# Mutations in a nanobody against a group I intron-associated endonuclease

The target is a group I intron-associated PD-(D/E)XK endonuclease from Bacillaceae.

Target sequence: MNEAKKNSHMVGTVSELSVMLEYAKRGYTINLPTTPARYDFIAEKDGRSVKVQVKHGSTFNGERELLGFSKTPYNKRDVDVIAMFDSNDGTIYYIPTDHVEGMTSIRLRIEPYLYSVKSEKALIAEHYKKFIG

Starting nanobody, numbered sequentially: QVQLAESGGGLVQAGGSLRLSCAASGRGVSILIMGWFRQAPGKERDFVAGIFWDGDSTYYADSVKGRFTITRDNYKNTLYLQMDSLKPEDTAVYYCKGKFEDYDSDLFFDVWGQGTLVTVSS

All structures and binding outcomes here are computed predictions, and none has been checked by experiment.

## 1. Serine 30 to arginine

Binder Ser30, in CDR1, has no stable contact with the target. With arginine here, predicted binding improves on the starting design, and the mutant becomes the current lead. Arg30 hydrogen-bonds to the backbone of target Ser70, probably bridging a gap too wide for serine.

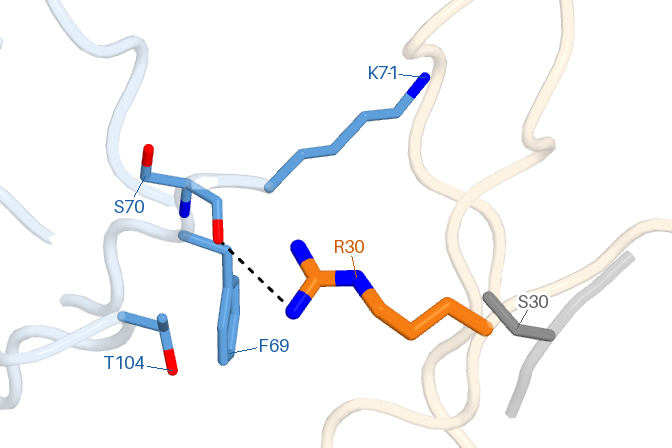
Serine 30 to arginine near target Ser70 and Lys71, with the old side chain gray, the new one orange and target residues blue. Throughout, dashed lines are the polar contacts of just the one model drawn; the text counts only contacts that most of the models share.

## 2. Leucine 107 to proline

Binder Leu107, in CDR3, rests against target helix residues Lys5 and Ser8. The computed verdict on proline is neutral, so leucine stays. Pro107 meets target Ser8 and His9, apparently an even trade, although binder Ile33 leaves target Leu67.

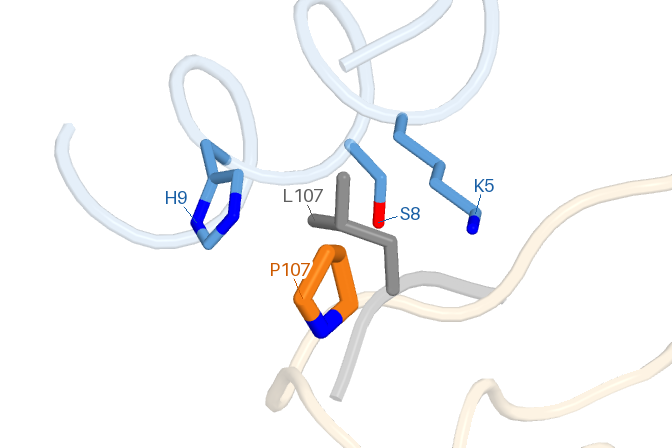
Leucine 107 to proline beside target Lys5, Ser8 and His9.

## 3. Lysine 97 to leucine and glutamate 101 to tyrosine

In CDR3, binder Lys97 lies against target Phe60 and hydrogen-bonds to its backbone, while binder Glu101 touches target Lys71. The pair is predicted to bind far more loosely than the current lead and is discarded. No reliable binding pose emerges. Leucine's side chain cannot supply the hydrogen bond, a plausible cause, but the two mutations' effects cannot be separated.

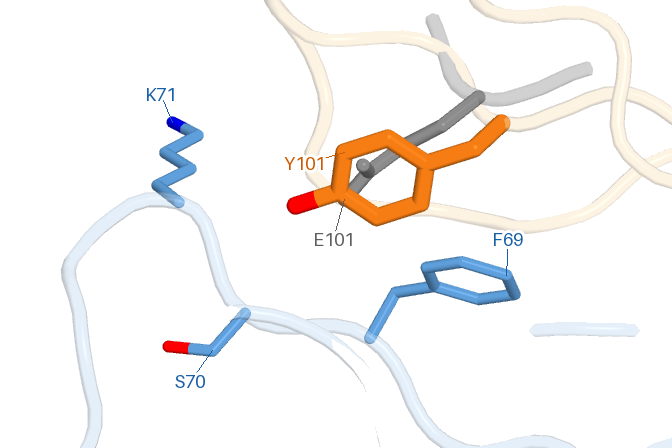
Glutamate 101 to tyrosine, with target Phe69, Ser70 and Lys71.

## 4. Phenylalanine 108 to glutamate

Binder Phe108, in CDR3, sits against target Phe69. According to the prediction, glutamate makes the nanobody better at holding the target, and it is carried forward. Glu108 hydrogen-bonds to target Ser58, while binder Ile33 takes up contact with target Phe69. At target Lys71, binder Arg30 gains contact and binder Tyr103 loses a backbone hydrogen bond. The benefit may come from adding a polar bond while keeping the target's ring covered.

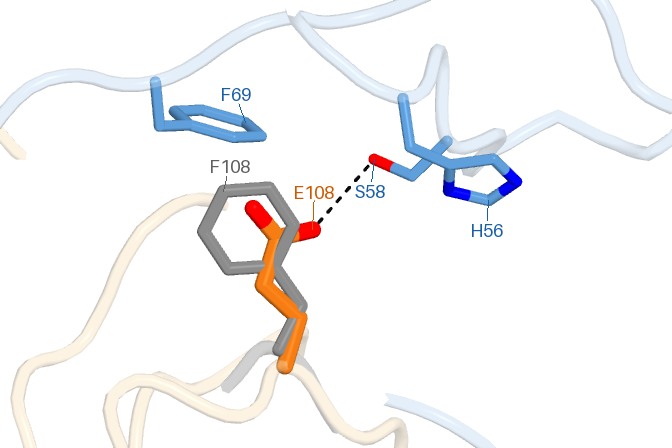
Phenylalanine 108 to glutamate among target His56, Ser58 and Phe69.

## 5. Serine 57 to aspartate

Binder Ser57, in CDR2, only grazes target Glu120 and Lys121. With aspartate, predicted binding is essentially unchanged, and the current lead stands. Asp57 forms a salt bridge with target Arg107 and a hydrogen bond with target Ser119. The loss of binder Ile33's contact with target Leu67 may offset these gains.

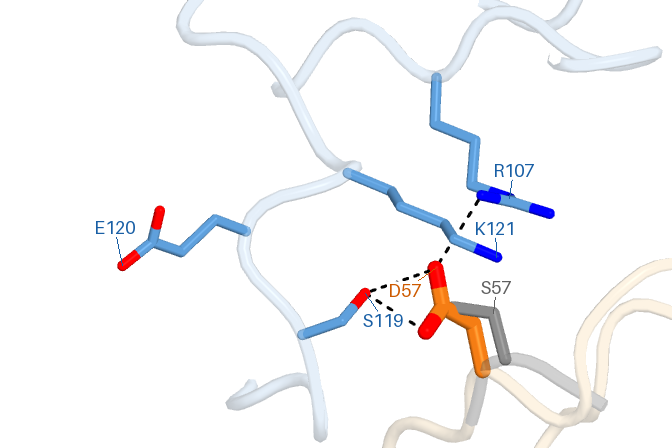
Serine 57 to aspartate near target Arg107, Ser119 and Lys121.

## 6. Arginine 30 to serine

Binder Arg30 now lies along target Lys71. The computed verdict on reverting to serine is a loss, so arginine stays. Ser30 holds no lasting contact, which supports the idea that this position needs reach.

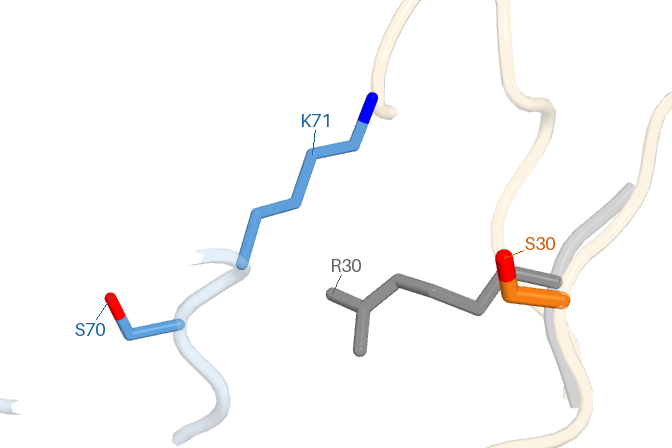
Arginine 30 to serine beside target Ser70 and Lys71.

## 7. Leucine 107 to phenylalanine

Binder Leu107 contacts target Lys5 and Ser8. Phenylalanine is expected to make binding neither tighter nor looser, and is not kept. The ring also reaches target Ala4, but wider coverage of this helix seems to add little.

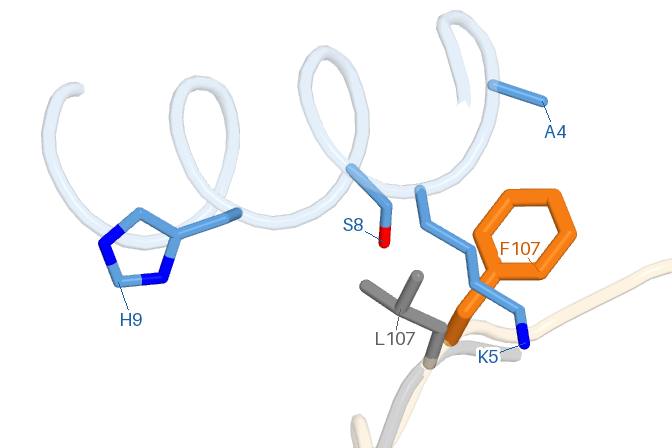
Leucine 107 to phenylalanine near target Ala4, Lys5 and Ser8.

## 8. Arginine 30 to glutamate

Glutamate reverses the charge of binder Arg30, which rests on target Lys71. The mutant is predicted to hold the target less well and is dropped. Despite their opposite charges, Glu30 scarcely meets the lysine, suggesting that arginine's length and packing matter more here than charge pairing.

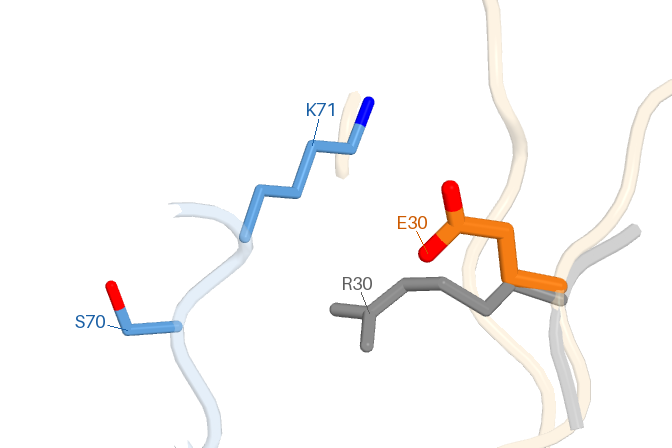
Arginine 30 to glutamate beside target Ser70 and Lys71.

## 9. Serine 57 to tyrosine

Binder Ser57 sits at the fringe of target Glu120 and Lys121. With tyrosine, modelled binding stays about level, so serine remains. Tyr57 settles against target Ser119 and Lys121. Losses elsewhere may cancel this, as binder Ile33 leaves target Leu67 and binder Tyr59 loses its hydrogen bond to target Glu65.

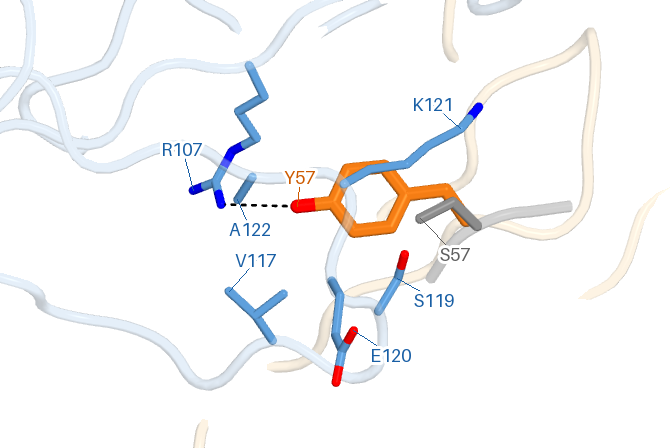
Serine 57 to tyrosine near target Arg107, Ser119 and Lys121.

## 10. Tyrosine 103 to leucine

Binder Tyr103, in CDR3, only brushes target Lys71. The predicted effect of leucine is neutral, and the current lead stands. Leu103 is equally peripheral, so neither side chain appears to contribute much.

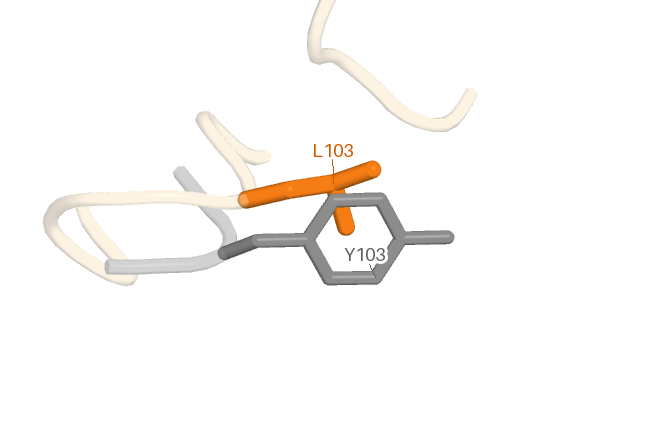
Tyrosine 103 to leucine, with no target residue near enough to show.

## 11. Glycine 55 to aspartate and serine 57 to aspartate

In CDR2, binder Gly55 has no stable contact, and Ser57 grazes target Glu120 and Lys121. The double mutant is predicted to bind more tightly and becomes the current lead. Both new aspartates and the neighboring Asp54 form salt bridges with target Arg107. Asp55 also pairs with target Lys121, and Asp57 hydrogen-bonds to target Ser119, although binder Ile33 leaves target Leu67 and Phe69. Since Asp57 alone is neutral, the gain likely depends on Asp55 completing an acidic cluster opposite this basic patch.

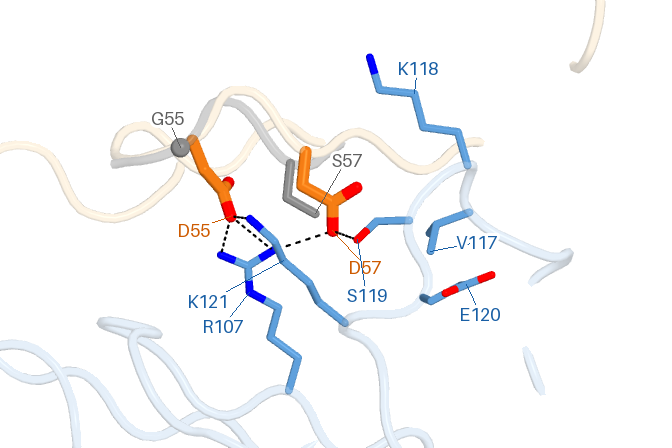
Glycine 55 and serine 57 to aspartate near target Arg107, Ser119 and Lys121.

## 12. Aspartate 54 to tyrosine and aspartate 55 to glycine

Both binder aspartates pair with target Arg107, while Asp54 also hydrogen-bonds to target Thr104 and Asp55 pairs with target Lys121. According to the prediction, the mutations worsen the nanobody's hold, and neither is kept. Neither new residue maintains a contact. The lost charge pairing probably explains the decline, though each mutation's share is unknown.

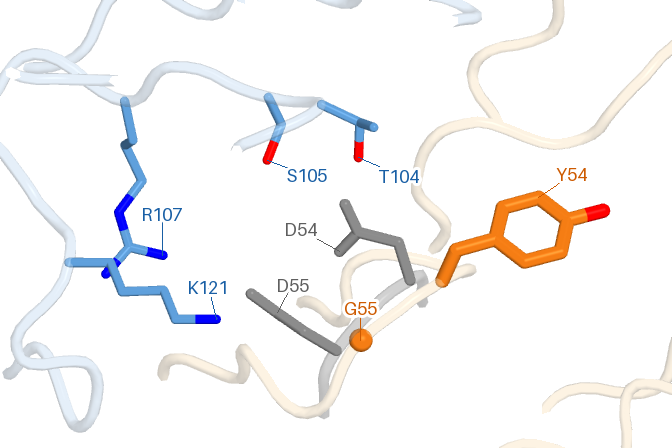
Aspartate 54 to tyrosine and aspartate 55 to glycine near target Thr104, Arg107 and Lys121.

## 13. Phenylalanine 52 to valine

Binder Phe52, in CDR2, nestles against target Leu67, Phe69 and Arg107. With valine, predicted binding weakens, so phenylalanine stays. Val52 hardly reaches the target, and binder Asp54 and Asp55 lose their salt bridges to target Arg107. The ring may both cover the hydrophobic strand surface and position that arginine.

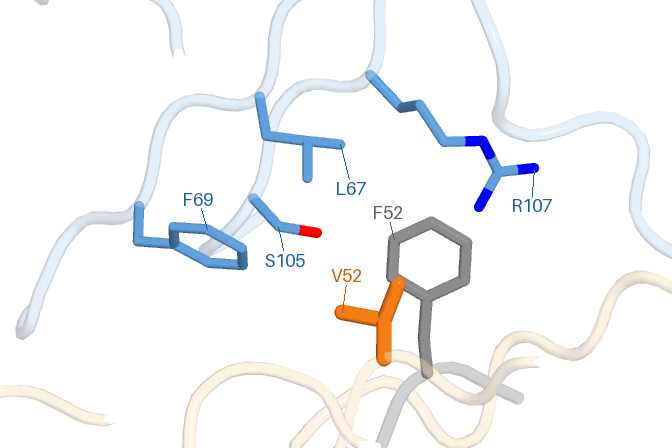
Phenylalanine 52 to valine opposite target Leu67, Phe69 and Arg107.

## 14. Serine 105 to glutamine

Binder Ser105, in CDR3, touches target Lys5. The computed verdict on glutamine is neutral, and it is not adopted. Gln105 keeps that contact and hydrogen-bonds to target Asn2, but a bond so near the chain's end may be too exposed to help.

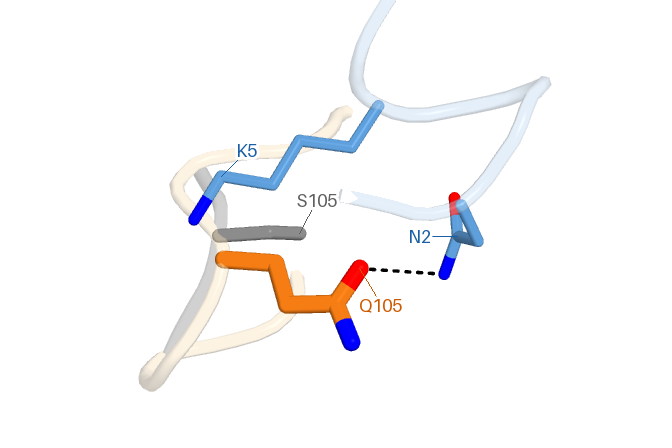
Serine 105 to glutamine beside target Asn2 and Lys5.

## 15. Isoleucine 33 to leucine and aspartate 55 to glutamate

Binder Ile33, in CDR1, contacts target Phe60, and binder Asp55 pairs with target Arg107 and Lys121. The mutant is expected to bind about as tightly as the current lead, which stands. Leu33 adds contact with target Phe69. Glu55 keeps the bridge to target Arg107, which binder Asp54 loses, and binder Asp57 takes over target Lys121. These conservative mutations seem mainly to redistribute contacts.

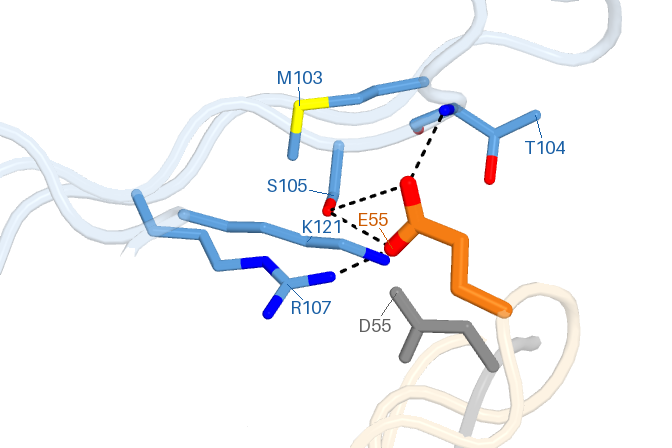
Aspartate 55 to glutamate near target Thr104, Ser105, Arg107 and Lys121.

## 16. Glycine 35 to tryptophan

Binder Gly35, in CDR1, lies just within reach of target Phe60. Tryptophan is predicted to make the nanobody far worse at holding the target and is rejected. Trp35 only skims target Leu67, while binder Lys97 loses its hydrogen bond and packing with target Phe60, and binder Phe47 leaves target Asn61. The bulky ring probably pushes this target loop away.

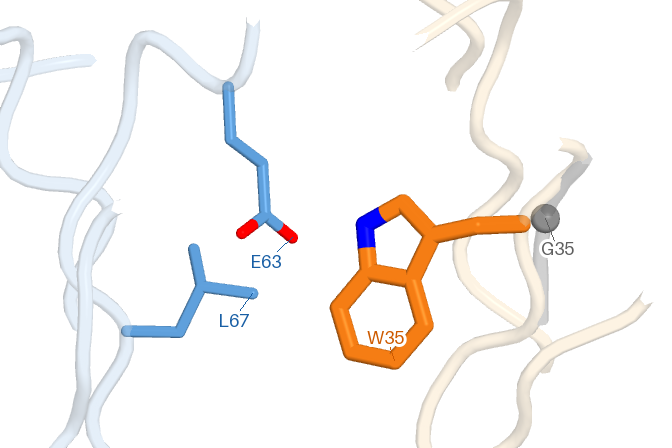
Glycine 35 to tryptophan near target Glu63 and Leu67, with the old binder superimposed on the new pose.

## 17. Aspartate 55 to leucine

Binder Asp55 bridges target Arg107 and Lys121. With leucine, computed binding weakens, and aspartate is retained. Leu55 makes only glancing contact with target Ser105 and Lys121, and binder Asp54 loses its salt bridge too. Leucine is of similar size, so the missing charge is the likely cause.

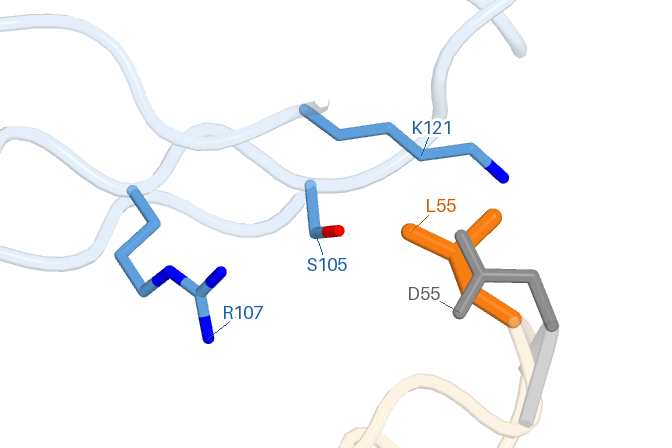
Aspartate 55 to leucine near target Ser105, Arg107 and Lys121.

## 18. Leucine 107 to tyrosine

In the current lead, binder Leu107 rests on target Ser8. The predicted verdict on tyrosine is neutral, so leucine stays. Tyr107 also covers target Ala4 and Lys5, again suggesting that extra contact with this helix brings little.

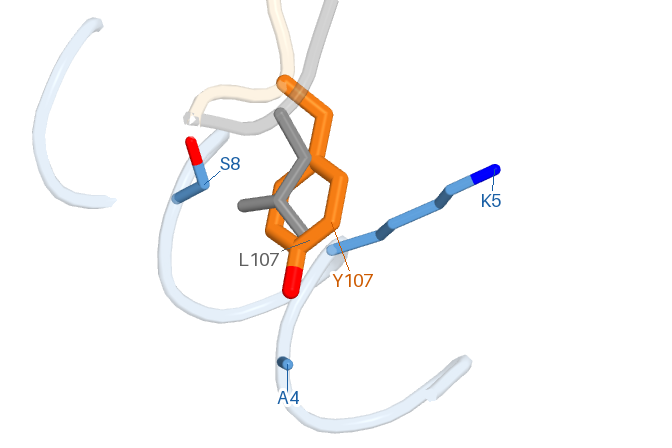
Leucine 107 to tyrosine beside target Ala4, Lys5 and Ser8.

## Final design and target preferences

The best design overall is mutant 11, predicted to bind far better than the start, with a confidently modelled interface. It carries serine 30 to arginine, glycine 55 to aspartate, serine 57 to aspartate and phenylalanine 108 to glutamate.

Final sequence: QVQLAESGGGLVQAGGSLRLSCAASGRGVRILIMGWFRQAPGKERDFVAGIFWDDDDTYYADSVKGRFTITRDNYKNTLYLQMDSLKPEDTAVYYCKGKFEDYDSDLEFDVWGQGTLVTVSS

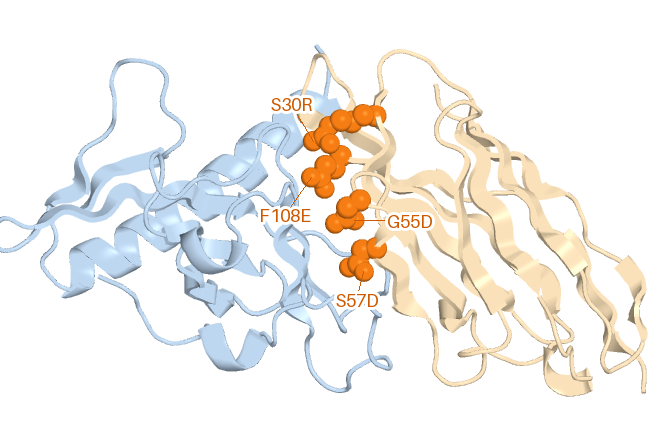
The final complex, with the target pale blue, the binder pale orange and the mutated side chains as orange spheres.

The predictions favor a hydrophobic center in which binder Leu32, Ile33, Phe37 and Phe52 cover target Phe60, Leu67 and Phe69. Beside it, binder Lys97, Lys99 and Glu108 hydrogen-bond to the target loop from Ser58 to Phe60. They also favor a long arginine at binder position 30, reaching target Lys71, and acidic side chains at 54, 55 and 57 facing target Arg107 and Lys121, with the clearest evidence for 55.

Binder positions 103, 105 and 107 tolerate the mutations tried without predicted benefit. The predictions disfavor bulk at 35, a small side chain at 52, loss of charge at 55, serine or glutamate at 30, and leucine at 97 combined with tyrosine at 101.